The target is a pentapeptide repeat-containing protein from Alphaproteobacteria bacterium MarineAlpha9_Bin6.

Target sequence: MGCQLDGADFRNSNLSKANFSFASLRGSDLAFASMRQTNLGVANLRGANLYYADLRRANLHKANLSGANLYGANLSSANLKDATLEGALFCKAKMPWGEDHSDCAE

Starting antibody Fv, numbered sequentially along each chain: VH: QVQLQESGPGLVKPSETLSLTCTVSGGSMRGYDWSWVRQPPGKGLEWIGYIDYKGITLYNPSLKSRLTISVDMSKSQFSLTLSSATAADTAVYYCARKPDDTPPYGFDYWGQGTLVTVSS VL: DIVMTQSPLSLPVTPGEPASISCRSSQSYELGRGAYPLAWYLQKPGQSPQLLIYLVSNRYSGVPDRFSGSGSGTDFTLKISRVEAEDVGVYYCMQETIDSDTFGQGTRLEIK

The two are predicted to dock like this:
């Protein structure tokens, strides 16, 4: 898509199967969003809030998630190959390779 | 212990709608994808699609134009309809469950299967 | 669409001997950090399929340790270290992707 959606409020939205490939979603609020099978390939999600978002089977290939809040997010079966995750919060996140609690209160 | 049981007509006429229901007992429907898989007699397995408790679906692209999967949480059931049936739809139909947990699982529980024959 | 190709399609085995089944995907589908969403199933005669292995190498609960899985990229293998009579049936690999779950065509294991 390539849309400019920085700062957008998508809280509790149903975005399942939507195409946000190459979109700019910096600082967007996606808390509790239903994003199953959403295409976010090469999307810029820097600093986005994905608190308890449902991202099962989402495409995040090469997405920028630097500084994103992934607390409690479900990324089971999501494609995170080559995604940038530097500084993102993973507490209680269900990552494709397993649960990651490494940054909870430590 | 979770059990899955398929039910529906065993014989469907060509061009009519194939319709099946899976009843889930012994557990919650939340936290899983509820799936249909079929197997033509003497042949291999083919995934049909799934639904979760919120009604989010994923369909096999080869069947998508004819396929509907639905869920009824009050009856602990999910259902399959496949319109415009042909002889190629003759198969044993299984319902199956996949946890939405990590790491990704395959289908951990399966029903016994029910044969549906598409014939005049 | 991904295609999963199994070999051999028929595998006669003498009891107590090892067996090896190959599964090859038409495209590599890695989730990151070497995680591949590939599973193996056994369908014994007259029964529903049962899960043996998930995420390439993880044995499902109750599966004997004579079953093991390995592989990466497009090439995956199920091994049975010592085949027993109860292992007879058809073995399927399956890989999930964003838009589908795809089974291989199956490998029939028989006692010769």
């Amino acid at each position: 898509m390539g849309c400019q959606l920085d700062g957008a409020d998508f809280r509790n939205s149903n975005l399942s199967k939507a195409n946000f490939s190459f979109a700019s979603l910096r600082g967007s609020d996606l808390a509790f969003a239903s994003m199953r099978q959403t295409n976010l390939g090469v999307a810029n999600l820097r600093g986005a809030n994905l608190y308890y978002a449902d991202l099962r089977r989402a495409n995040l290939h090469k997405a920028n998630l630097s500084g994103a809040n992934l607390y409690g997010a479900n990324l089971s079966s999501a494609n995170l190959k080559d995604a940038t995750l530097e500084g993102a919060l993973f507490c209680k996140a269900k990552m494709p390779w397993g649960e990651d609690h490494s940054d909870c209160a430590e | 212990q979770v059990q899955l049981q398929e039910s529906g007509p065993g014989l469907v006429k060509p061009s009519e709608t194939l319709s099946l229901t899976c009843t889930v007992s012994g557990g919650s429907m939340r936290g899983y994808d509820w799936s249909w898989v079929r197997q033509p007699p003497g042949k291999g397995l083919e995934w049909i699609g799934y639904i979760d408790y919120k009604g989010i679906t994923l369909y096999n692209p080869s069947l998508k134009s004819r396929l509907t999967i639905s869920v009824d949480m009050s009856k602990s059931q999910f259902s399959l309809t496949l319109s415009s049936a042909t002889a190629a739809d003759t198969a044993v139909y299984y319902c199956a469950r996949k946890p939405d947990d990590t790491p990704p699982y395959g289908f951990d529980y399966w029903g016994q299967g029910t044969l549906v024959t598409v014939s005049s | 669409d991904i295609v999963m190709t199994q070999s051999p399609l028929s595998l006669p085995v003498t009891p107590g001997e090892p067996a090896s089944i190959s599964c090859r995907s038409s495209q590599s589908y890695e989730l990151g950090r070497g995680a591949y969403p590939l599973a193996w199933y056994l369908q014994k005669p007259g029964q529903s399929p049962q899960l043996l292995i998930y995420l390439v190498s993880n044995r499902y609960s109750g599966v004997p340790d004579r079953f093991s899985g390995s592989g990466s990229g497009t090439d995956f293998t199920l091994k049975i270290s010592r085949v027993e009579a109860e292992d007879v049936g058809v073995y399927y690999c399956m890989q999930e992707t964003i838009d589908s779950d795809t089974f291989g065509q199956g490998t029939r294991l028989e006692i010769k």

All structures and binding effects here are predictions from computer models, not measurements.

The first candidate is heavy K98->Y + heavy T102->P + light E96->Y. Heavy K98 sits near the like-charged target R57, while heavy T102 hydrogen-bonds to the backbone of target M95 and G98. Light E96 forms a salt bridge with target R57 and a hydrogen bond to S77. The result is a large predicted loss. The model cannot place the antibody reliably, so no single mutation can be blamed.

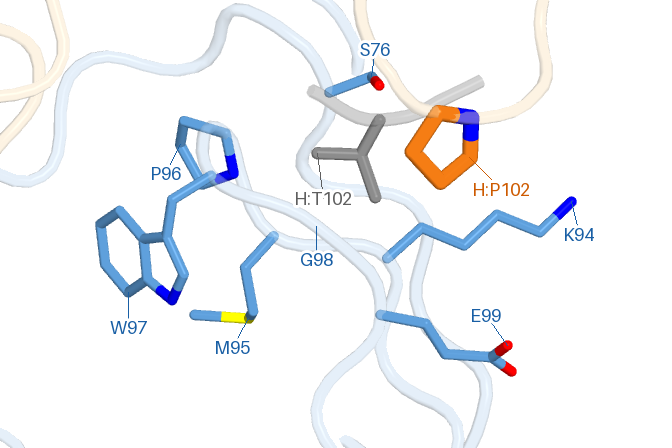
Heavy T102->P near target M95 and G98, with the old side chain in gray, the new one in orange and target residues in blue. In every panel, a dashed line is a polar contact in that particular model; the description keeps to bonds found in a majority of the models.

Next comes heavy D100->T + light R33->Y. Heavy D100, in CDR-H3, pairs with the charge of target R56, and light R33, in CDR-L1, lies against target W97. The pair is predicted to destabilize the complex severely. With no dependable binding geometry, either change could be responsible.

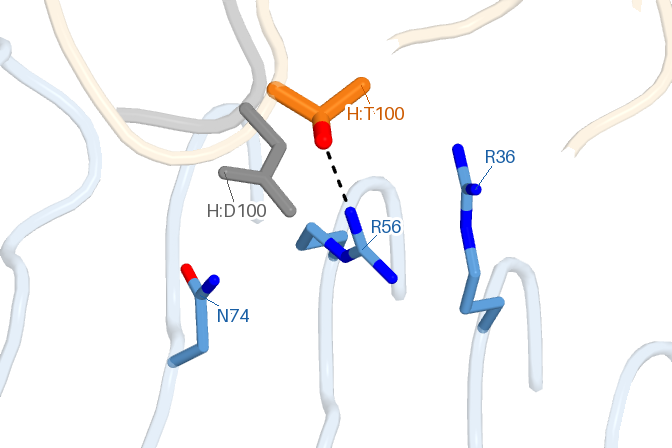
Heavy D100->T with target R36, R56 and N74.

Light R33->T alters only the residue resting on target W97. It too brings a large predicted loss and leaves the docking uncertain. Arginine can lay its long chain and flat, charged tip over a tryptophan ring, which threonine is probably too short to imitate.

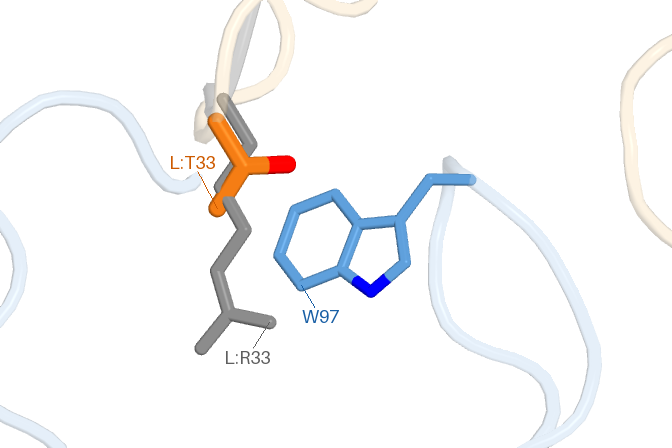
Light R33->T beside target W97.

In heavy D52->S + light G32->A, the CDR-H2 aspartate bridges target R36 and R56, and the CDR-L1 glycine grazes target K81 and W97. Predicted binding falls sharply, and no trustworthy structure emerges. Removing a charge partner or restricting a flexible glycine could each plausibly do this.

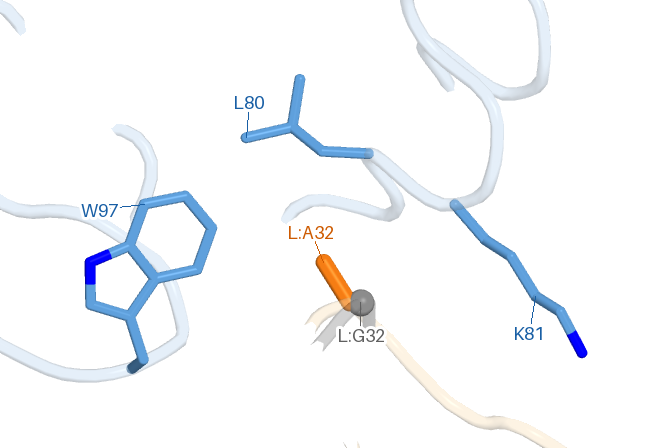
Light G32->A near target L80, K81 and W97.

Heavy T102->V + P103->S + P104->G rewrites a stretch of CDR-H3. T102 contacts target K94, G98 and E99, while the prolines only skim the surface around target P96. This candidate gives a predicted gain and becomes the baseline. Heavy S103 now rests on target P96 and hydrogen-bonds to the backbone of S77 and P96, while heavy V102 and G104 make only faint contact. Dropping two prolines may let the loop settle and offer a hydroxyl to the target, though the three effects cannot be separated.

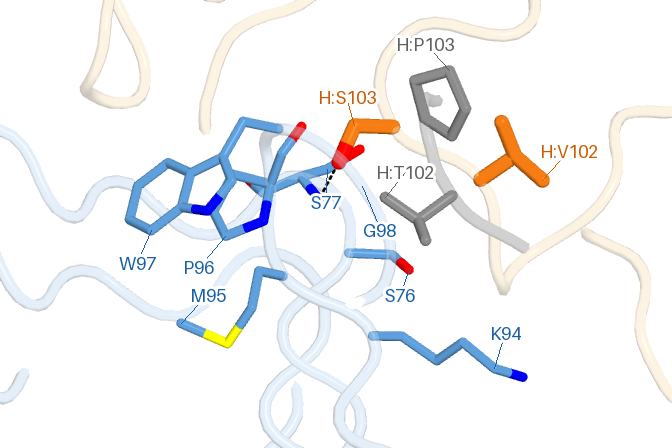
Heavy T102->V and P103->S among target S76, S77, K94 and P96.

Light G32->F + T97->E replaces the glycine near target K81 and W97, along with a CDR-L3 threonine whose backbone hydrogen-bonds to target R57. A large predicted loss follows, with no clear binding mode. Both replacements of light G32 appear in losing candidates, hinting that glycine suits this loop, but neither is tested alone.

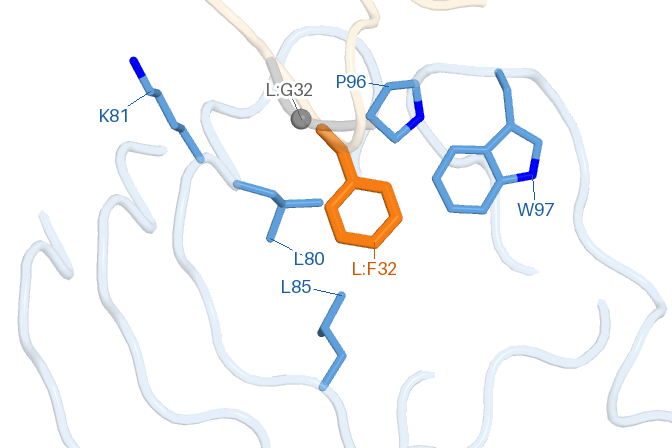
Light G32->F near target L80, K81, L85 and W97.

Light R33->W puts a bulky aromatic in place of the arginine lying on target W97. It is predicted to strongly destabilize the complex. The new ring still meets target W97 and also reaches L80 and L85, so the contacts do not explain the loss. With small, aromatic and bulky replacements all faring poorly, arginine's particular shape or charge seems to matter.

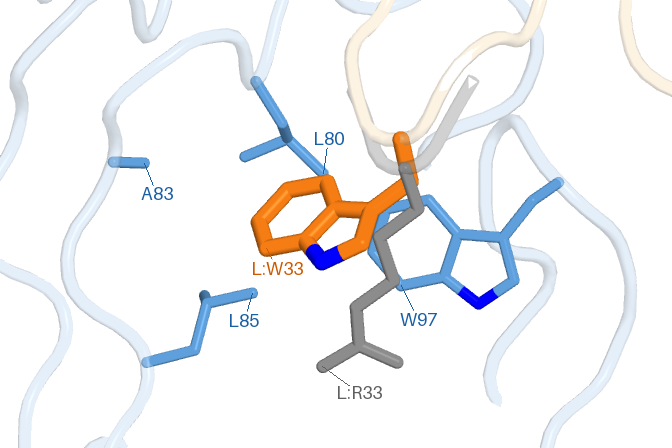
Light R33->W with target L80, A83, L85 and W97.

Heavy D101->T + V102->T + S103->P returns to CDR-H3. D101 forms a salt bridge with target K94, V102 brushes target S76, and S103 bonds to the target backbone. The outcome is a predicted loss. Heavy T101 gives up the salt bridge, T102 stays marginal, and P103 lies against target K94, M95, G98 and E99 without serine's hydrogen bonds. Those missing polar links are a likely cost, along with contacts lost by heavy Y50 and light L31 and I98.

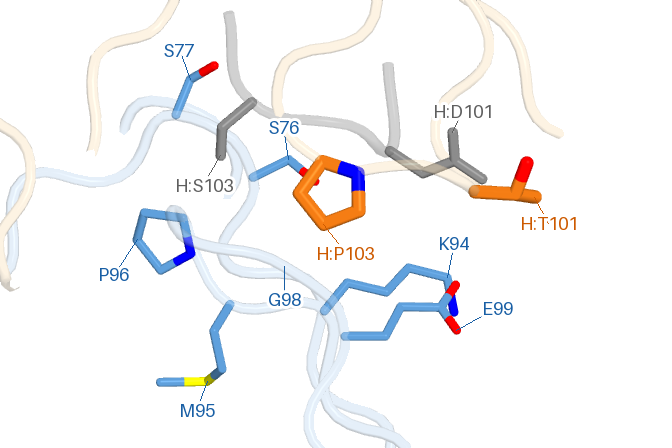
Heavy S103->P and D101->T near target S77, K94, P96 and E99.

Heavy L58->E + light E96->T changes a CDR-H2 leucine nestled against target Q37 and R57, plus the glutamate linking target R57 and S77. Together they are predicted to destabilize the complex. Heavy E58 gains a salt bridge with target K17 and a hydrogen bond to Q37, but light T96 hardly reaches target R57. The new links apparently do not repay the lost packing and the glutamate's bonds.

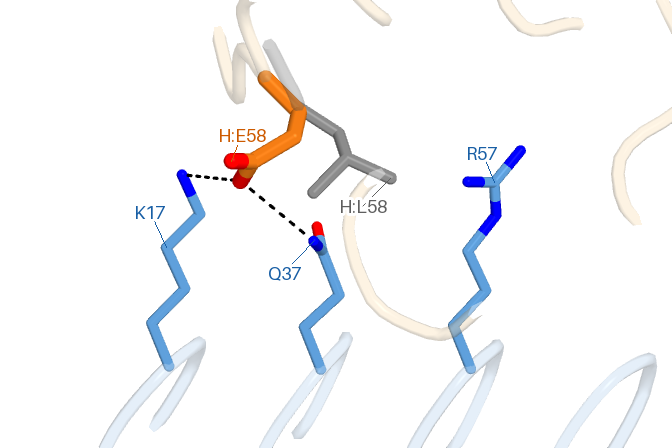
Heavy L58->E with target K17, Q37 and R57.

Heavy D101->A + light E96->D shortens two acids, the first paired with target K94 and the second with target R57 and S77. This is another predicted loss. Heavy A101 touches target K94 without a charge to offer, while light D96 keeps the R57 salt bridge but loses the hydrogen bond to S77. Reach may matter as much as charge at light 96, although the heavy mutation could also account for the result.

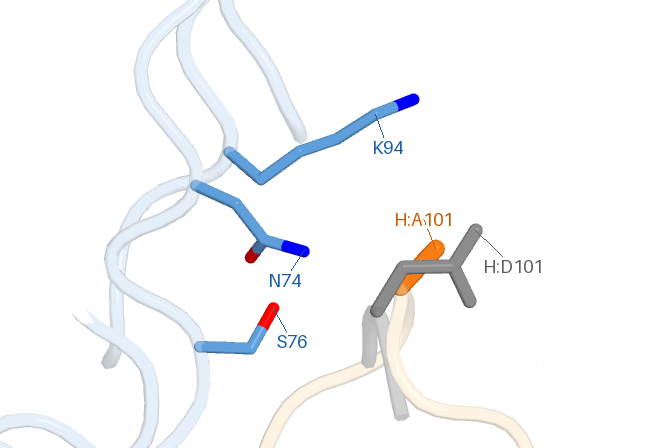
Heavy D101->A near target N74, S76 and K94.

Heavy D100->T now appears alone, replacing the aspartate that forms a salt bridge with target R56. It is predicted to stabilize the complex and joins the baseline. Threonine stays against target R56 and hydrogen-bonds to it, so a small neutral polar residue seems sufficient among the antibody's many nearby acids. This also points toward light R33->Y as the trouble in the earlier pairing, though the baseline has since changed.

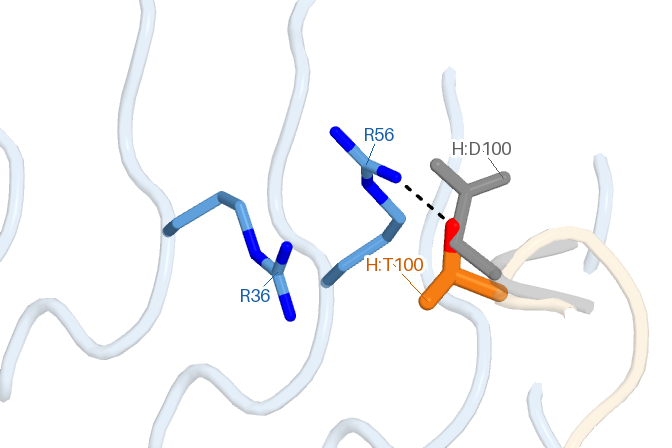
Heavy D100->T beside target R36 and R56.

Heavy K98->E + light P37->G reverses the positive charge near target R57 and replaces a CDR-L1 proline that has no consistent target contact. The model returns a predicted gain, and both are carried forward. Heavy E98 forms salt bridges with target R56 and R57, and heavy Y50 picks up contacts with R57. Turning repulsion into attraction is the likeliest explanation, but light G37, still without steady contact, could help through loop shape.

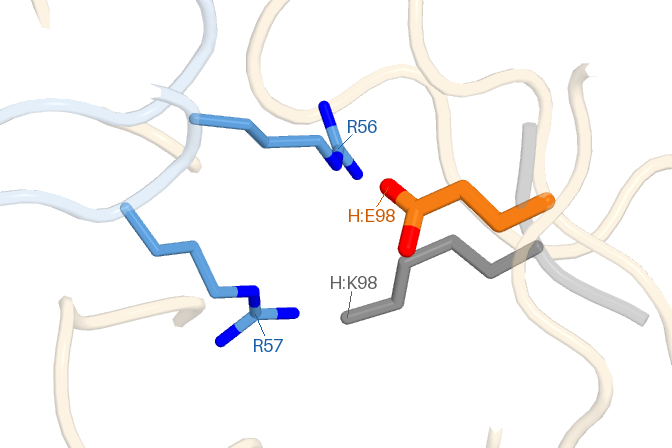
Heavy K98->E facing target R56 and R57.

Light L55->M + E96->Q alters a CDR-L2 leucine just reaching target P96 and the glutamate that now bridges target R56 and R57 while bonding to S77. The pair is predicted to stabilize the complex and becomes the baseline. Light M55 remains peripheral. Light Q96 loses the salt bridges but keeps the R57 packing and the S77 hydrogen bond. With heavy E98 serving those arginines, a second acid may be unnecessary, though neither mutation is isolated.

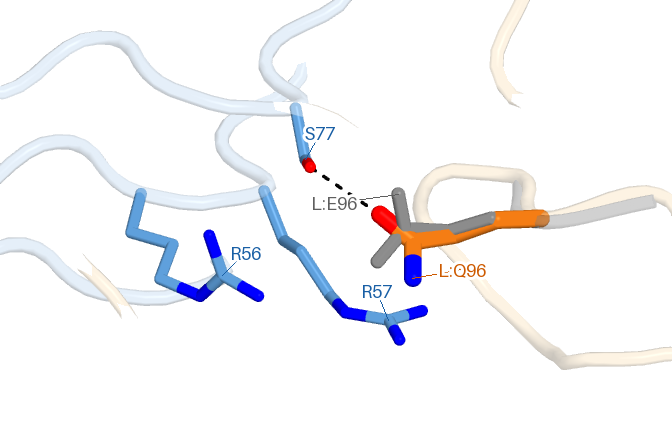
Light E96->Q with target R56, R57 and S77.

Heavy L58->Q + heavy S103->A + light L31->M touches three loops. Heavy L58 lies against target Q37 and R57, heavy S103 bonds to the backbone of target S77 and P96, and light L31 rests on those same two residues. The combination yields a predicted loss. Heavy Q58 hydrogen-bonds to target Q37 and R57, and light M31 preserves the leucine's contacts, but heavy A103 loses both hydrogen bonds. The missing hydroxyl is a plausible cause, as is a second polar replacement of heavy L58.

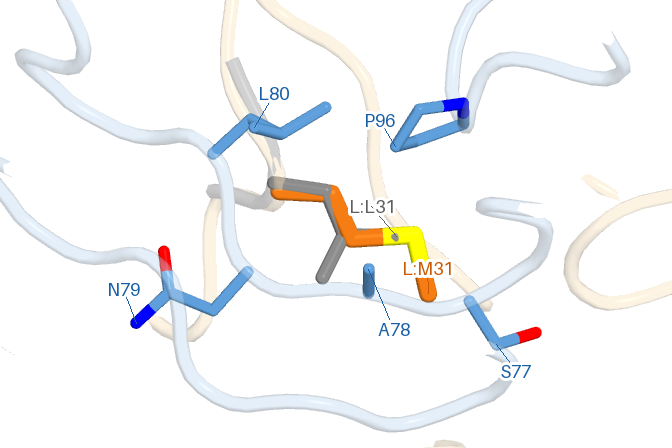
Light L31->M near target S77, L80 and P96.

Light E30->R + I98->F changes the salt-bridge partner of target K81 and a CDR-L3 isoleucine fitted against target R57, N59, A78 and N79. The predicted loss is large. Light R30 puts a positive charge next to target K81, while light F98 contacts only target Q37 and N59. Repulsion and a poorer fit probably both contribute.

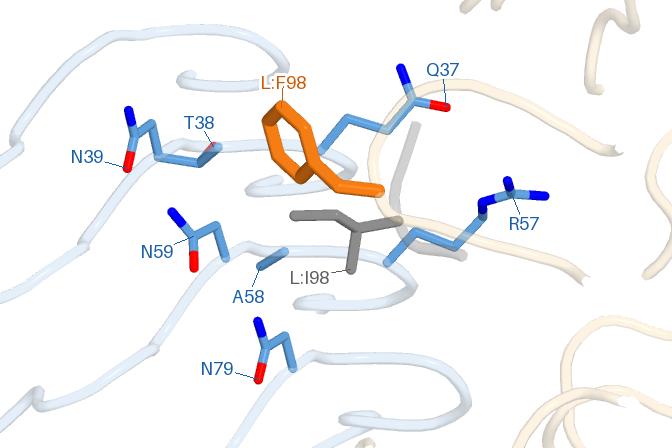
Light I98->F near target Q37, R57, N59 and N79.

The best design combines heavy K98->E + D100->T + T102->V + P103->S + P104->G with light P37->G + L55->M + E96->Q. It shows a large predicted gain over the start, with a confidently modelled interface.

Final sequence: VH: QVQLQESGPGLVKPSETLSLTCTVSGGSMRGYDWSWVRQPPGKGLEWIGYIDYKGITLYNPSLKSRLTISVDMSKSQFSLTLSSATAADTAVYYCAREPTDVSGYGFDYWGQGTLVTVSS VL: DIVMTQSPLSLPVTPGEPASISCRSSQSYELGRGAYGLAWYLQKPGQSPQLLIYMVSNRYSGVPDRFSGSGSGTDFTLKISRVEAEDVGVYYCMQQTIDSDTFGQGTRLEIK

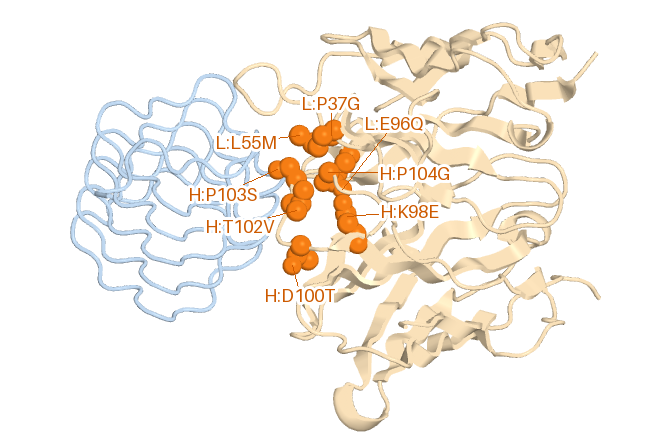
The final complex, with the target in pale blue, the antibody in pale orange and mutated side chains as orange spheres.

The predictions favor acids facing this target's positive residues. Heavy D33, D52 and E98 and light D101 surround target R36, R56 and R57, and light E30 meets target K81. Heavy D101, beside target K94, also looks worth keeping. Not every neighbor needs a charge: the favored design has threonine at heavy 100 and, at light 96, a glutamine long enough to reach target S77.

Elsewhere, the predictions favor heavy Y50 for hydrogen bonds to target R36, Q37 and R57, and a proline-free heavy 102–104 stretch with serine at 103 bonding to the target backbone. They favor aliphatic side chains at heavy 58 and light 31 and 98, and arginine at light 33 against target W97. They argue against positive charges facing target R57 or K81, against replacing light R33 and, more tentatively, against enlarging light G32 or shortening light 96.